Interviewer: How does a small helical binder hold on to a surface where acidic side chains sit right beside greasy ones? That is the problem at this site on phenylalanine--tRNA ligase from Bilateria.

The target sequence is: MKRTTKEKDKPLSKYPAVINDISFWLPSENYTENDFYDLVRTIGGDLVEKVDLIDKFEHPKTHKTSHCYRITYRHMERTLSQSEVRRVHQAVQEAAVRLLAVEGRF

The starting 70-residue minibinder is: SEIVEAMRKIVEQPPRDVRERLFQKALRRYLKMSPEEAERKFRENAEGLAALLGVSVDELYEIMKRAAAQ

This is the structural model for those sequences.
């Protein structure tokens, strides 16, 4: 009995997302949420599906502001490996500290 | 210093894209410090700054050298 080879006509399924959060204390001046969104897009490129600000906190004594962002990593055409996402997310964390002067809460 | 003078000249020009805007924003932050501290911060973060611009660290320093000469 011979199997018929037939290419299935199916809708493309979405590839899995990998979600990583990043939290940090903001510098006293010259930080905007858009700066962070731009940084993540620049470093993450096509691997970044979206970035959401999910929490804001102001320390009651110091008045320092903390932000937490959720980065959804997903590629439109392939599954991302854990190692490449980890590498990109670490690069985002390092760049945020070095270039936006945030203080990591990692 | 040559690096601090370059920073001052670079931030006076309009950025051409997002990468240059972020680069200039970092430089403006450094320029609020003393010249010695500004240079130290630049050198400390040079790898990140170069990666942001899509250049090598050596190319970054050449950019600064040329900017200072203008």
């Amino acid at each position: 009995m011979k199997r018929t080879t037939k290419e299935k006509d199916k809708p493309l399924s979405k590839y899995p997302a990998v979600i990583n959060d990043i939290s940090f204390w903001l510098p006293s001046e010259n930080y905007t949420e858009n700066d962070f969104y731009d940084l993540v897009r620049t470093i993450g490129g096509d691997l970044v599906e979206k970035v959401d600000l999910i929490d804001k906190f102001e320390h009651p004594k110091t008045h320092k502001t903390s932000h937490c962002y959720r980065i959804t990593y997903r590629h439109m055409e392939r599954t991302l490996s854990q190692s490449e996402v980890r590498r990109v997310h670490q690069a985002v964390q390092e760049a945020a500290v070095r270039l936006l002067a945030v203080e990591g809460r990692f | 210093s040559e690096i601090v003078e370059a920073m001052r000249k670079i931030v006076e020009q309009p950025p051409r894209d997002v990468r240059e805007r972020l680069f200039q924003k970092a430089l403006r932050r450094y320029l609020k410090m003393s010249p010695e501290e500004a240079e130290r911060k630049f050198r400390e973060n040079a790898e990140g700054l170069a990666a942001l611009l899509g250049v090598s660290v050596d190319e970054l320093y050449e950019i600064m050298k040329r900017a200072a000469a203008q």

Designer: It has to pair charges and cover hydrocarbon at once. All the structures and outcomes here are computed, and none is measured. On the binder's second helix, Arg21 and Lys25 meet the target's acidic patch of Asp35 and Asp38, while Leu22 reaches the target's Leu39. From the third helix, Leu49 and Leu52 rest against the target's Leu99.

Interviewer: Should E47Y be considered a gain-of-binding variant?

Designer: No, it is predicted to lose binding. Glu47, on the binder's third helix, has no lasting contact with the target, yet with tyrosine there the complex cannot be placed reliably. The contacts don't explain this loss.

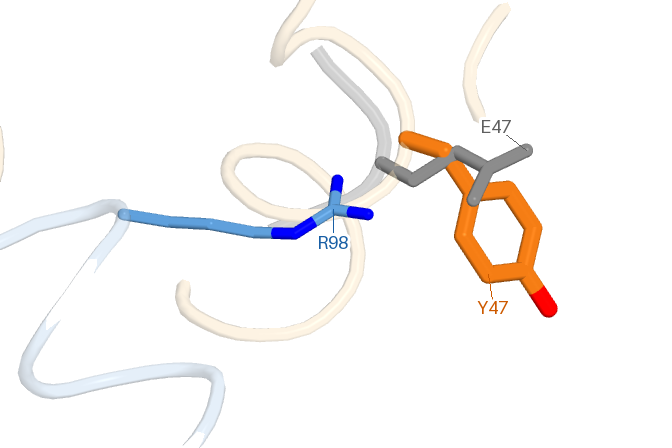
E47Y laid onto the earlier design's pose near Arg98, with the old side chain gray, the new one orange and the target's residues blue. Throughout, dashed lines are the polar contacts of just the one model drawn; the text follows the consensus of the predictions, so the two can differ.

Interviewer: Would L22M+R29I leave the binder binding any differently from the starting design?

Designer: Yes, more weakly in the prediction, and its position becomes uncertain. The binder's Leu22 lies against the target's Asp35, Asp38 and Leu39. Its Arg29, further along the second helix, hydrogen-bonds to the backbone of the target's Leu99 and leans on Leu100 and Ala101. Isoleucine's side chain cannot make that bond, but this pair doesn't separate the two mutations' effects.

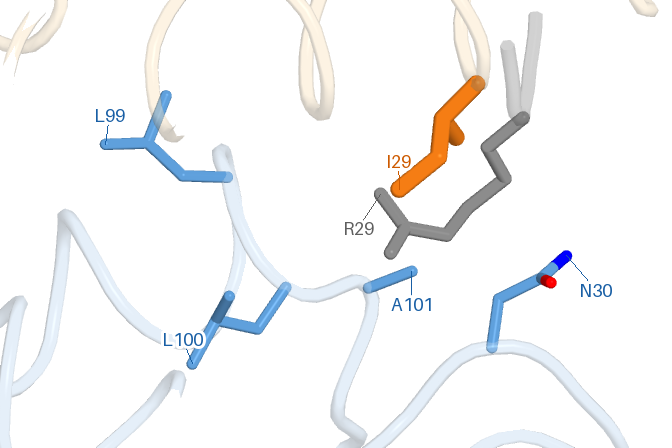
R29I beside the target's Asn30, Leu99, Leu100 and Ala101.

Interviewer: Does L22M alone enhance binding to the target?

Designer: No, it reduces predicted binding, again with no dependable binding mode. Methionine is hydrophobic too, but longer and more flexible, so I infer that leucine's branched shape fits better against the target's Leu39. The cost of R29I remains unknown.

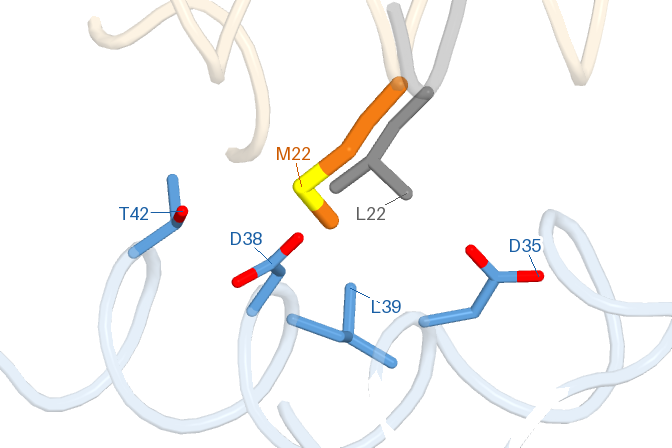
L22M beside the target's Asp35, Asp38, Leu39 and Thr42.

Interviewer: Does the K25R variant bind more tightly than the starting design?

Designer: No, modelled binding is weaker. The binder's Lys25 lies along the target's Asn30 and forms a salt bridge with Asp35. Arginine keeps the charge, yet the complex no longer settles into a trustworthy arrangement. Its broad, flat tip may not suit the space that lysine's small amine occupies.

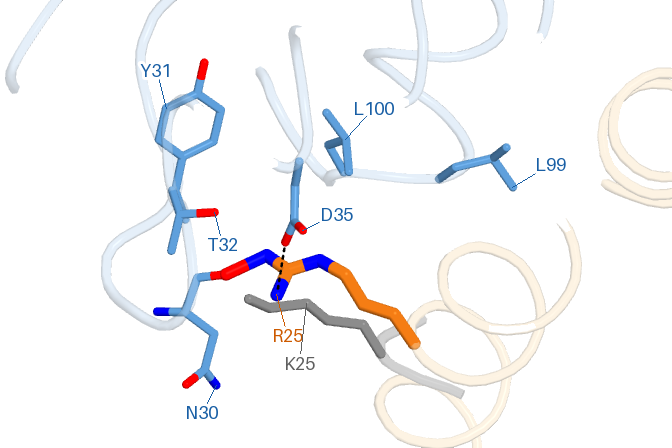
K25R near the target's Asn30, Thr32 and Asp35.

Interviewer: I'm tempted to drop L22E from the panel. Would that mean missing a better binder?

Designer: No, drop it; predicted binding declines steeply, and the docking is unreliable. Glutamate removes the binder's hydrophobic cover for the target's Leu39 and would bring a negative charge up to Asp35 and Asp38. That could be why it fares worse than methionine.

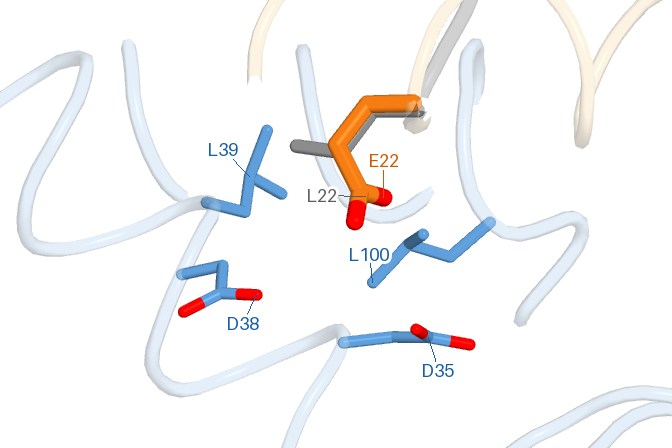
L22E laid onto the earlier design's pose, near the target's Asp35, Asp38 and Leu39.

Interviewer: If the K25E variant were made, would it lose its grip on the target?

Designer: Yes, its grip is expected to loosen, leaving the placement in doubt. The salt bridge to the target's Asp35 would give way to facing negative charges. Since arginine also loses ground, binder position 25 seems to need lysine's shape as well as its charge.

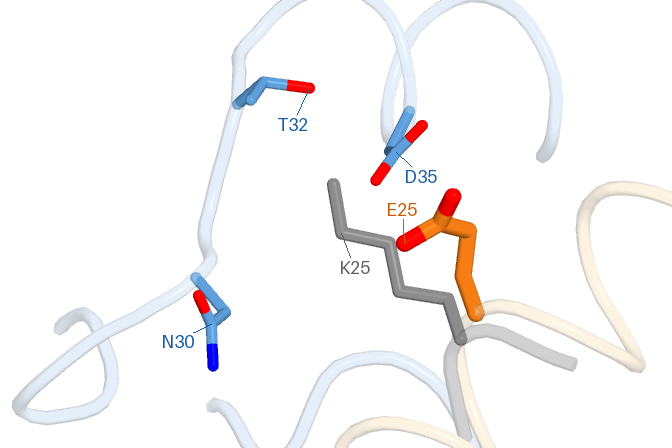
K25E near the target's Asn30, Thr32 and Asp35.

Interviewer: Does V18P count as a gain-of-binding variant?

Designer: Yes, it gains predicted binding and is carried forward as the best design so far. Valine and proline both rest on the target's Asp38, so the contacts don't account for the gain. Binder position 18 is near the start of the second helix, where proline's rigid ring may help hold the backbone in shape.

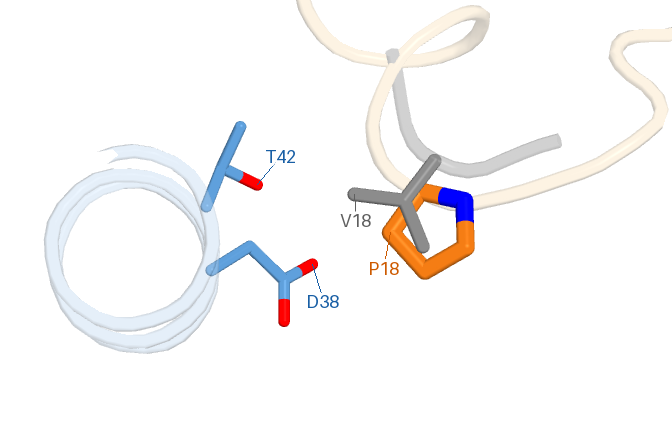
V18P beside the target's Asp38 and Thr42.

Interviewer: Would adding A26T change binding relative to that design?

Designer: No, predicted binding is essentially the same, so alanine stays. Ala26, on the binder's second helix, only grazes the target's Leu99. Threonine sits against that leucine and hydrogen-bonds to its backbone. Perhaps the new bond just repays the cost of taking a hydroxyl out of water and fitting a branched residue into a helix.

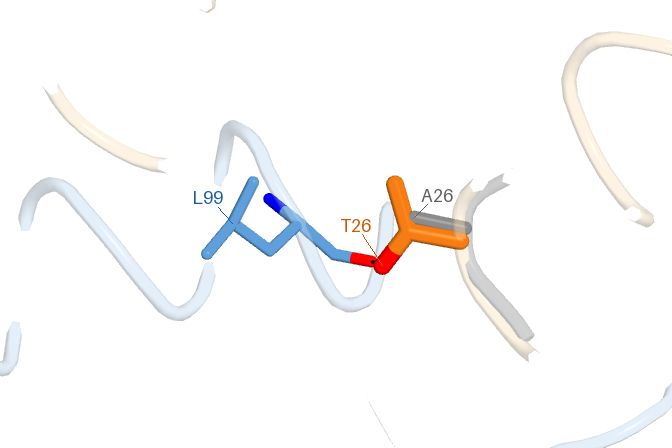
A26T beside the target's Leu99.

Interviewer: Does A26I enhance binding?

Designer: No, it reduces computed binding. Isoleucine presses on the target's Leu99, and the binder's Asn45 and Leu52 pick up contacts with Leu99 and Thr42, respectively. But the binder's Pro18 leaves Asp38, its Arg21 loses the salt bridge to Asp35, and its Arg29 comes off Leu100. I infer that there is room for threonine, while the larger isoleucine shifts the helix.

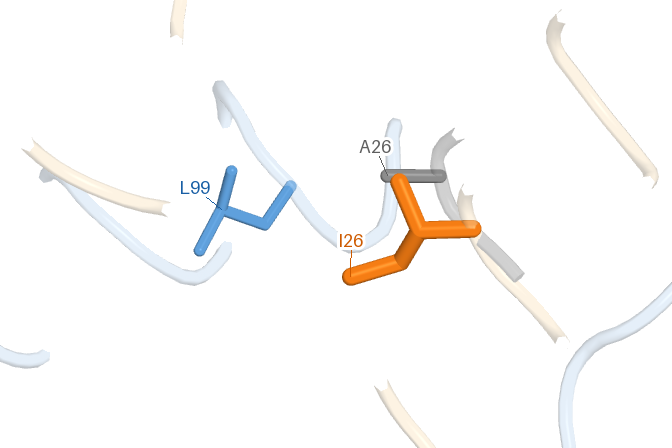
A26I beside the target's Leu99.

Interviewer: Does Y30H+E44D bind more tightly than the best design so far?

Designer: No, binding is predicted to be weaker. The binder's Tyr30 and Glu44, on the second and third helices, each brush the target's Arg98. Histidine makes no persistent contact, while Asp44 hydrogen-bonds to Arg98 through backbone. The binder's Arg29 also gains a bond to the backbone of the target's Asn30. These additions don't explain the decline, and neither mutation can be singled out.

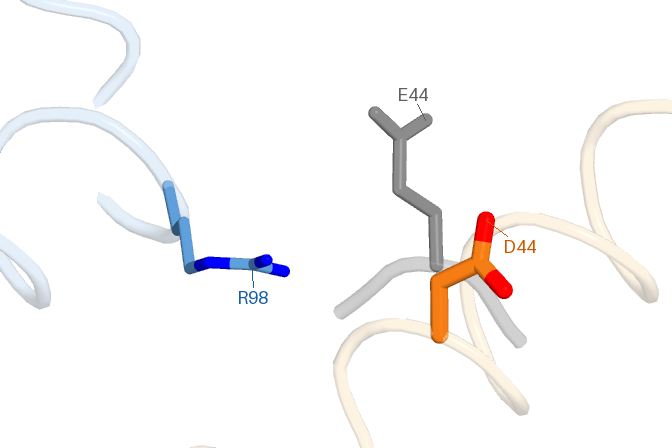
E44D beside the target's Arg98.

Interviewer: Suppose I leave R21E off the panel. Would I miss a better binder?

Designer: No, predicted binding falls sharply, and no convincing complex emerges. The binder's Arg21 forms salt bridges with the target's Asp35 and Asp38. Glutamate would turn that attraction into repulsion, which probably explains the size of the loss.

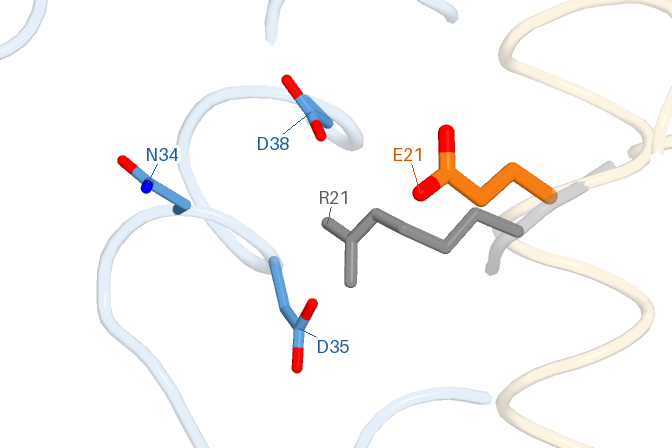
R21E near the target's Asn34, Asp35 and Asp38.

Interviewer: Would the Y30R variant lose its grip?

Designer: Yes, its modelled grip loosens greatly, and where it sits is unclear. The binder's Tyr30 hardly meets the target's Arg98, so lost contact is a poor explanation. Arginine might repel Arg98, or the tyrosine ring might support the binder's own fold.

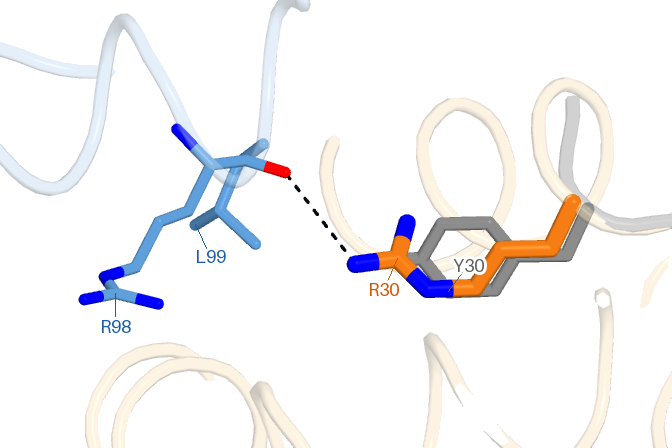
Y30R near the target's Arg98 and Leu99.

Interviewer: Should Y30K+E44R be considered a gain-of-binding variant?

Designer: No, it suffers a large predicted loss and has no reliable placement. Both binder positions originally skim the target's Arg98, and both become positive. Repulsion is plausible, as is the loss of the tyrosine ring, but I can't divide the blame between the mutations.

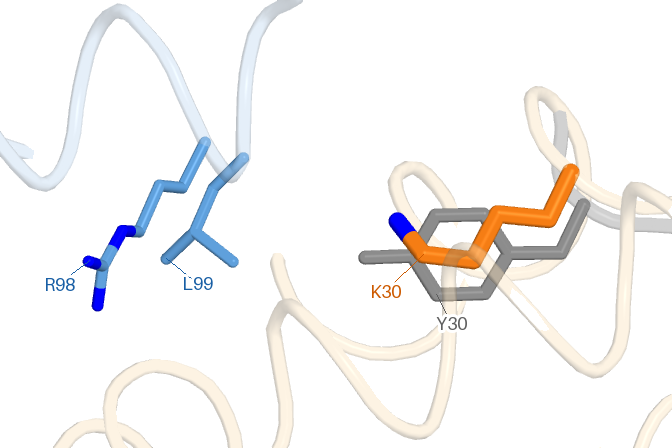
Y30K near the target's Arg98 and Leu99.

Interviewer: Would N45D+A51L bind any differently from the best design so far?

Designer: Yes, more strongly by prediction, and both mutations are kept alongside V18P. On the binder's third helix, Asn45 makes only glancing contact with the target's Arg98, whereas Asp45 lies against it and forms a salt bridge. Ala51 has no regular partner, whereas Leu51 reaches the target's Ile43. The binder's Glu44 also pairs with Arg98, although its Lys41 brings a positive charge close by. Charge pairing and hydrophobic contact may both help, but neither mutation is tested alone.

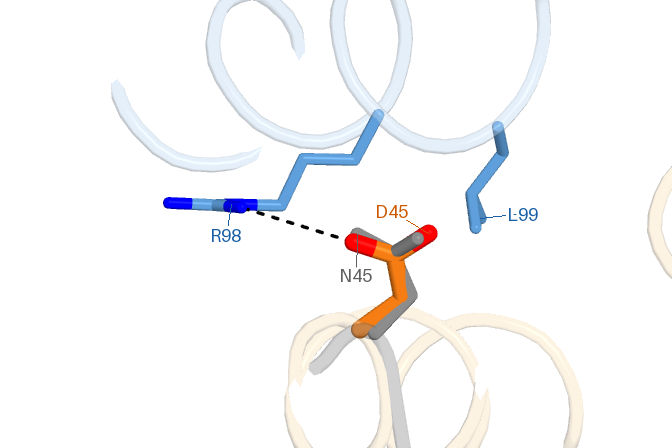
N45D beside the target's Arg98 and Leu99.

Interviewer: Does R21K enhance the binding of that design?

Designer: No, it greatly reduces predicted binding. Arginine bridges the target's Asp35 and Asp38, while lysine scarcely reaches Asp35. The binder's Glu44 also loses its salt bridge to the target's Arg98. With both lysine and glutamate faring badly, binder position 21 seems to need arginine's reach and forked tip as well as its charge.

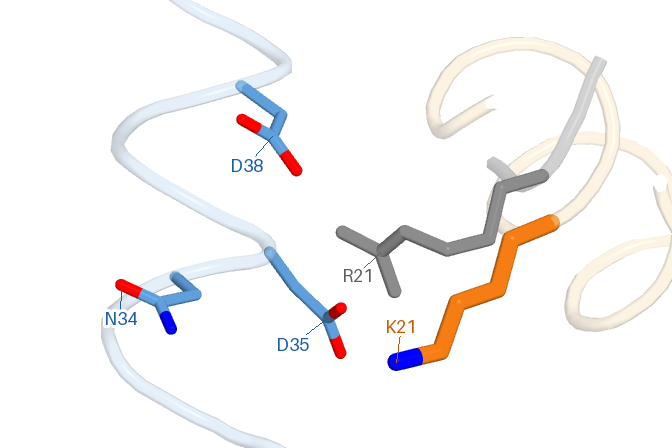
R21K near the target's Asn34, Asp35 and Asp38.

Interviewer: Does P18Q+K25E bind more tightly than the best design so far?

Designer: No, computed binding is far weaker, with the binding mode unresolved. The binder gives up Pro18, which rests on the target's Asp38, and Lys25, which here hydrogen-bonds to the backbone of Asn30 besides pairing with Asp35. K25E is unfavorable alone in the starting design, so it probably contributes, but the share due to P18Q is unknown.

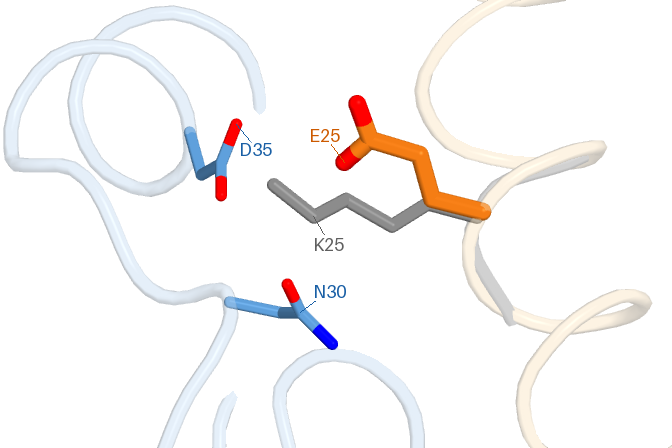
K25E laid onto the earlier design's pose, near the target's Asn30 and Asp35.

Interviewer: I'm tempted to drop G48A. Would that mean missing a better binder?

Designer: Yes, keep it; it is predicted to bind much better and becomes the best design so far. Gly48, on the binder's third helix, has only faint contact with the target's Leu99. Alanine's methyl group nestles against both Arg98 and Leu99. It probably fills a small gap, and may also steady the helix. The gain comes even though the binder's Glu44 loses its salt bridge to Arg98.

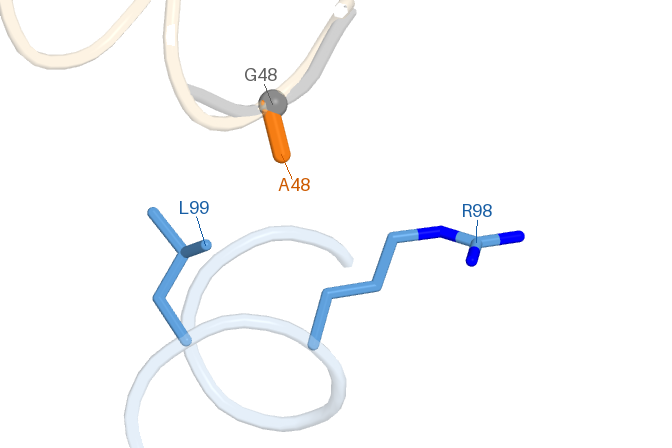
G48A beside the target's Arg98 and Leu99.

Interviewer: Which design is best overall?

Designer: The one carrying V18P+N45D+G48A+A51L, which has a confidently modelled interface and is predicted to bind far better than the start.

Its sequence is: SEIVEAMRKIVEQPPRDPRERLFQKALRRYLKMSPEEAERKFREDAEALALLLGVSVDELYEIMKRAAAQ

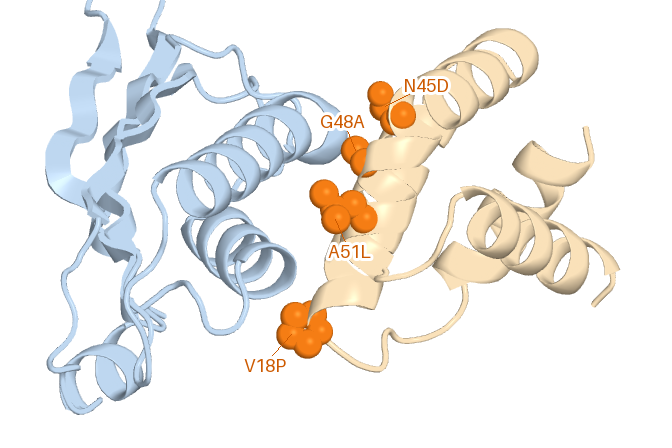
The whole final complex, with the target pale blue, the binder pale orange and the side chains that differ from the start as orange spheres.

Interviewer: What does this target want from a binder?

Designer: On the second helix, the predictions favor Arg21 and Lys25 facing the target's acidic patch, with Leu22 covering Leu39 and proline at position 18. The binder also retains Arg19 against the target's Thr42, Arg29 bonded to the backbone of Leu99, and Lys32 paired with Glu29, though none is varied alone.

On the third helix, they favor alanine at position 48, tucked against the target's Arg98 and Leu99, with Leu49 and Leu52 also covering Leu99. Asp45 facing Arg98 and Leu51 facing Ile43 are favored as a pair.

The predictions argue against acids at binder positions 21, 22 and 25, isoleucine at 26, replacing Tyr30 with a positive residue, and tyrosine at 47. Even swaps that look conservative at 21, 22 and 25 are disfavored, which suggests that this site needs the shape of each side chain matched as closely as its chemistry.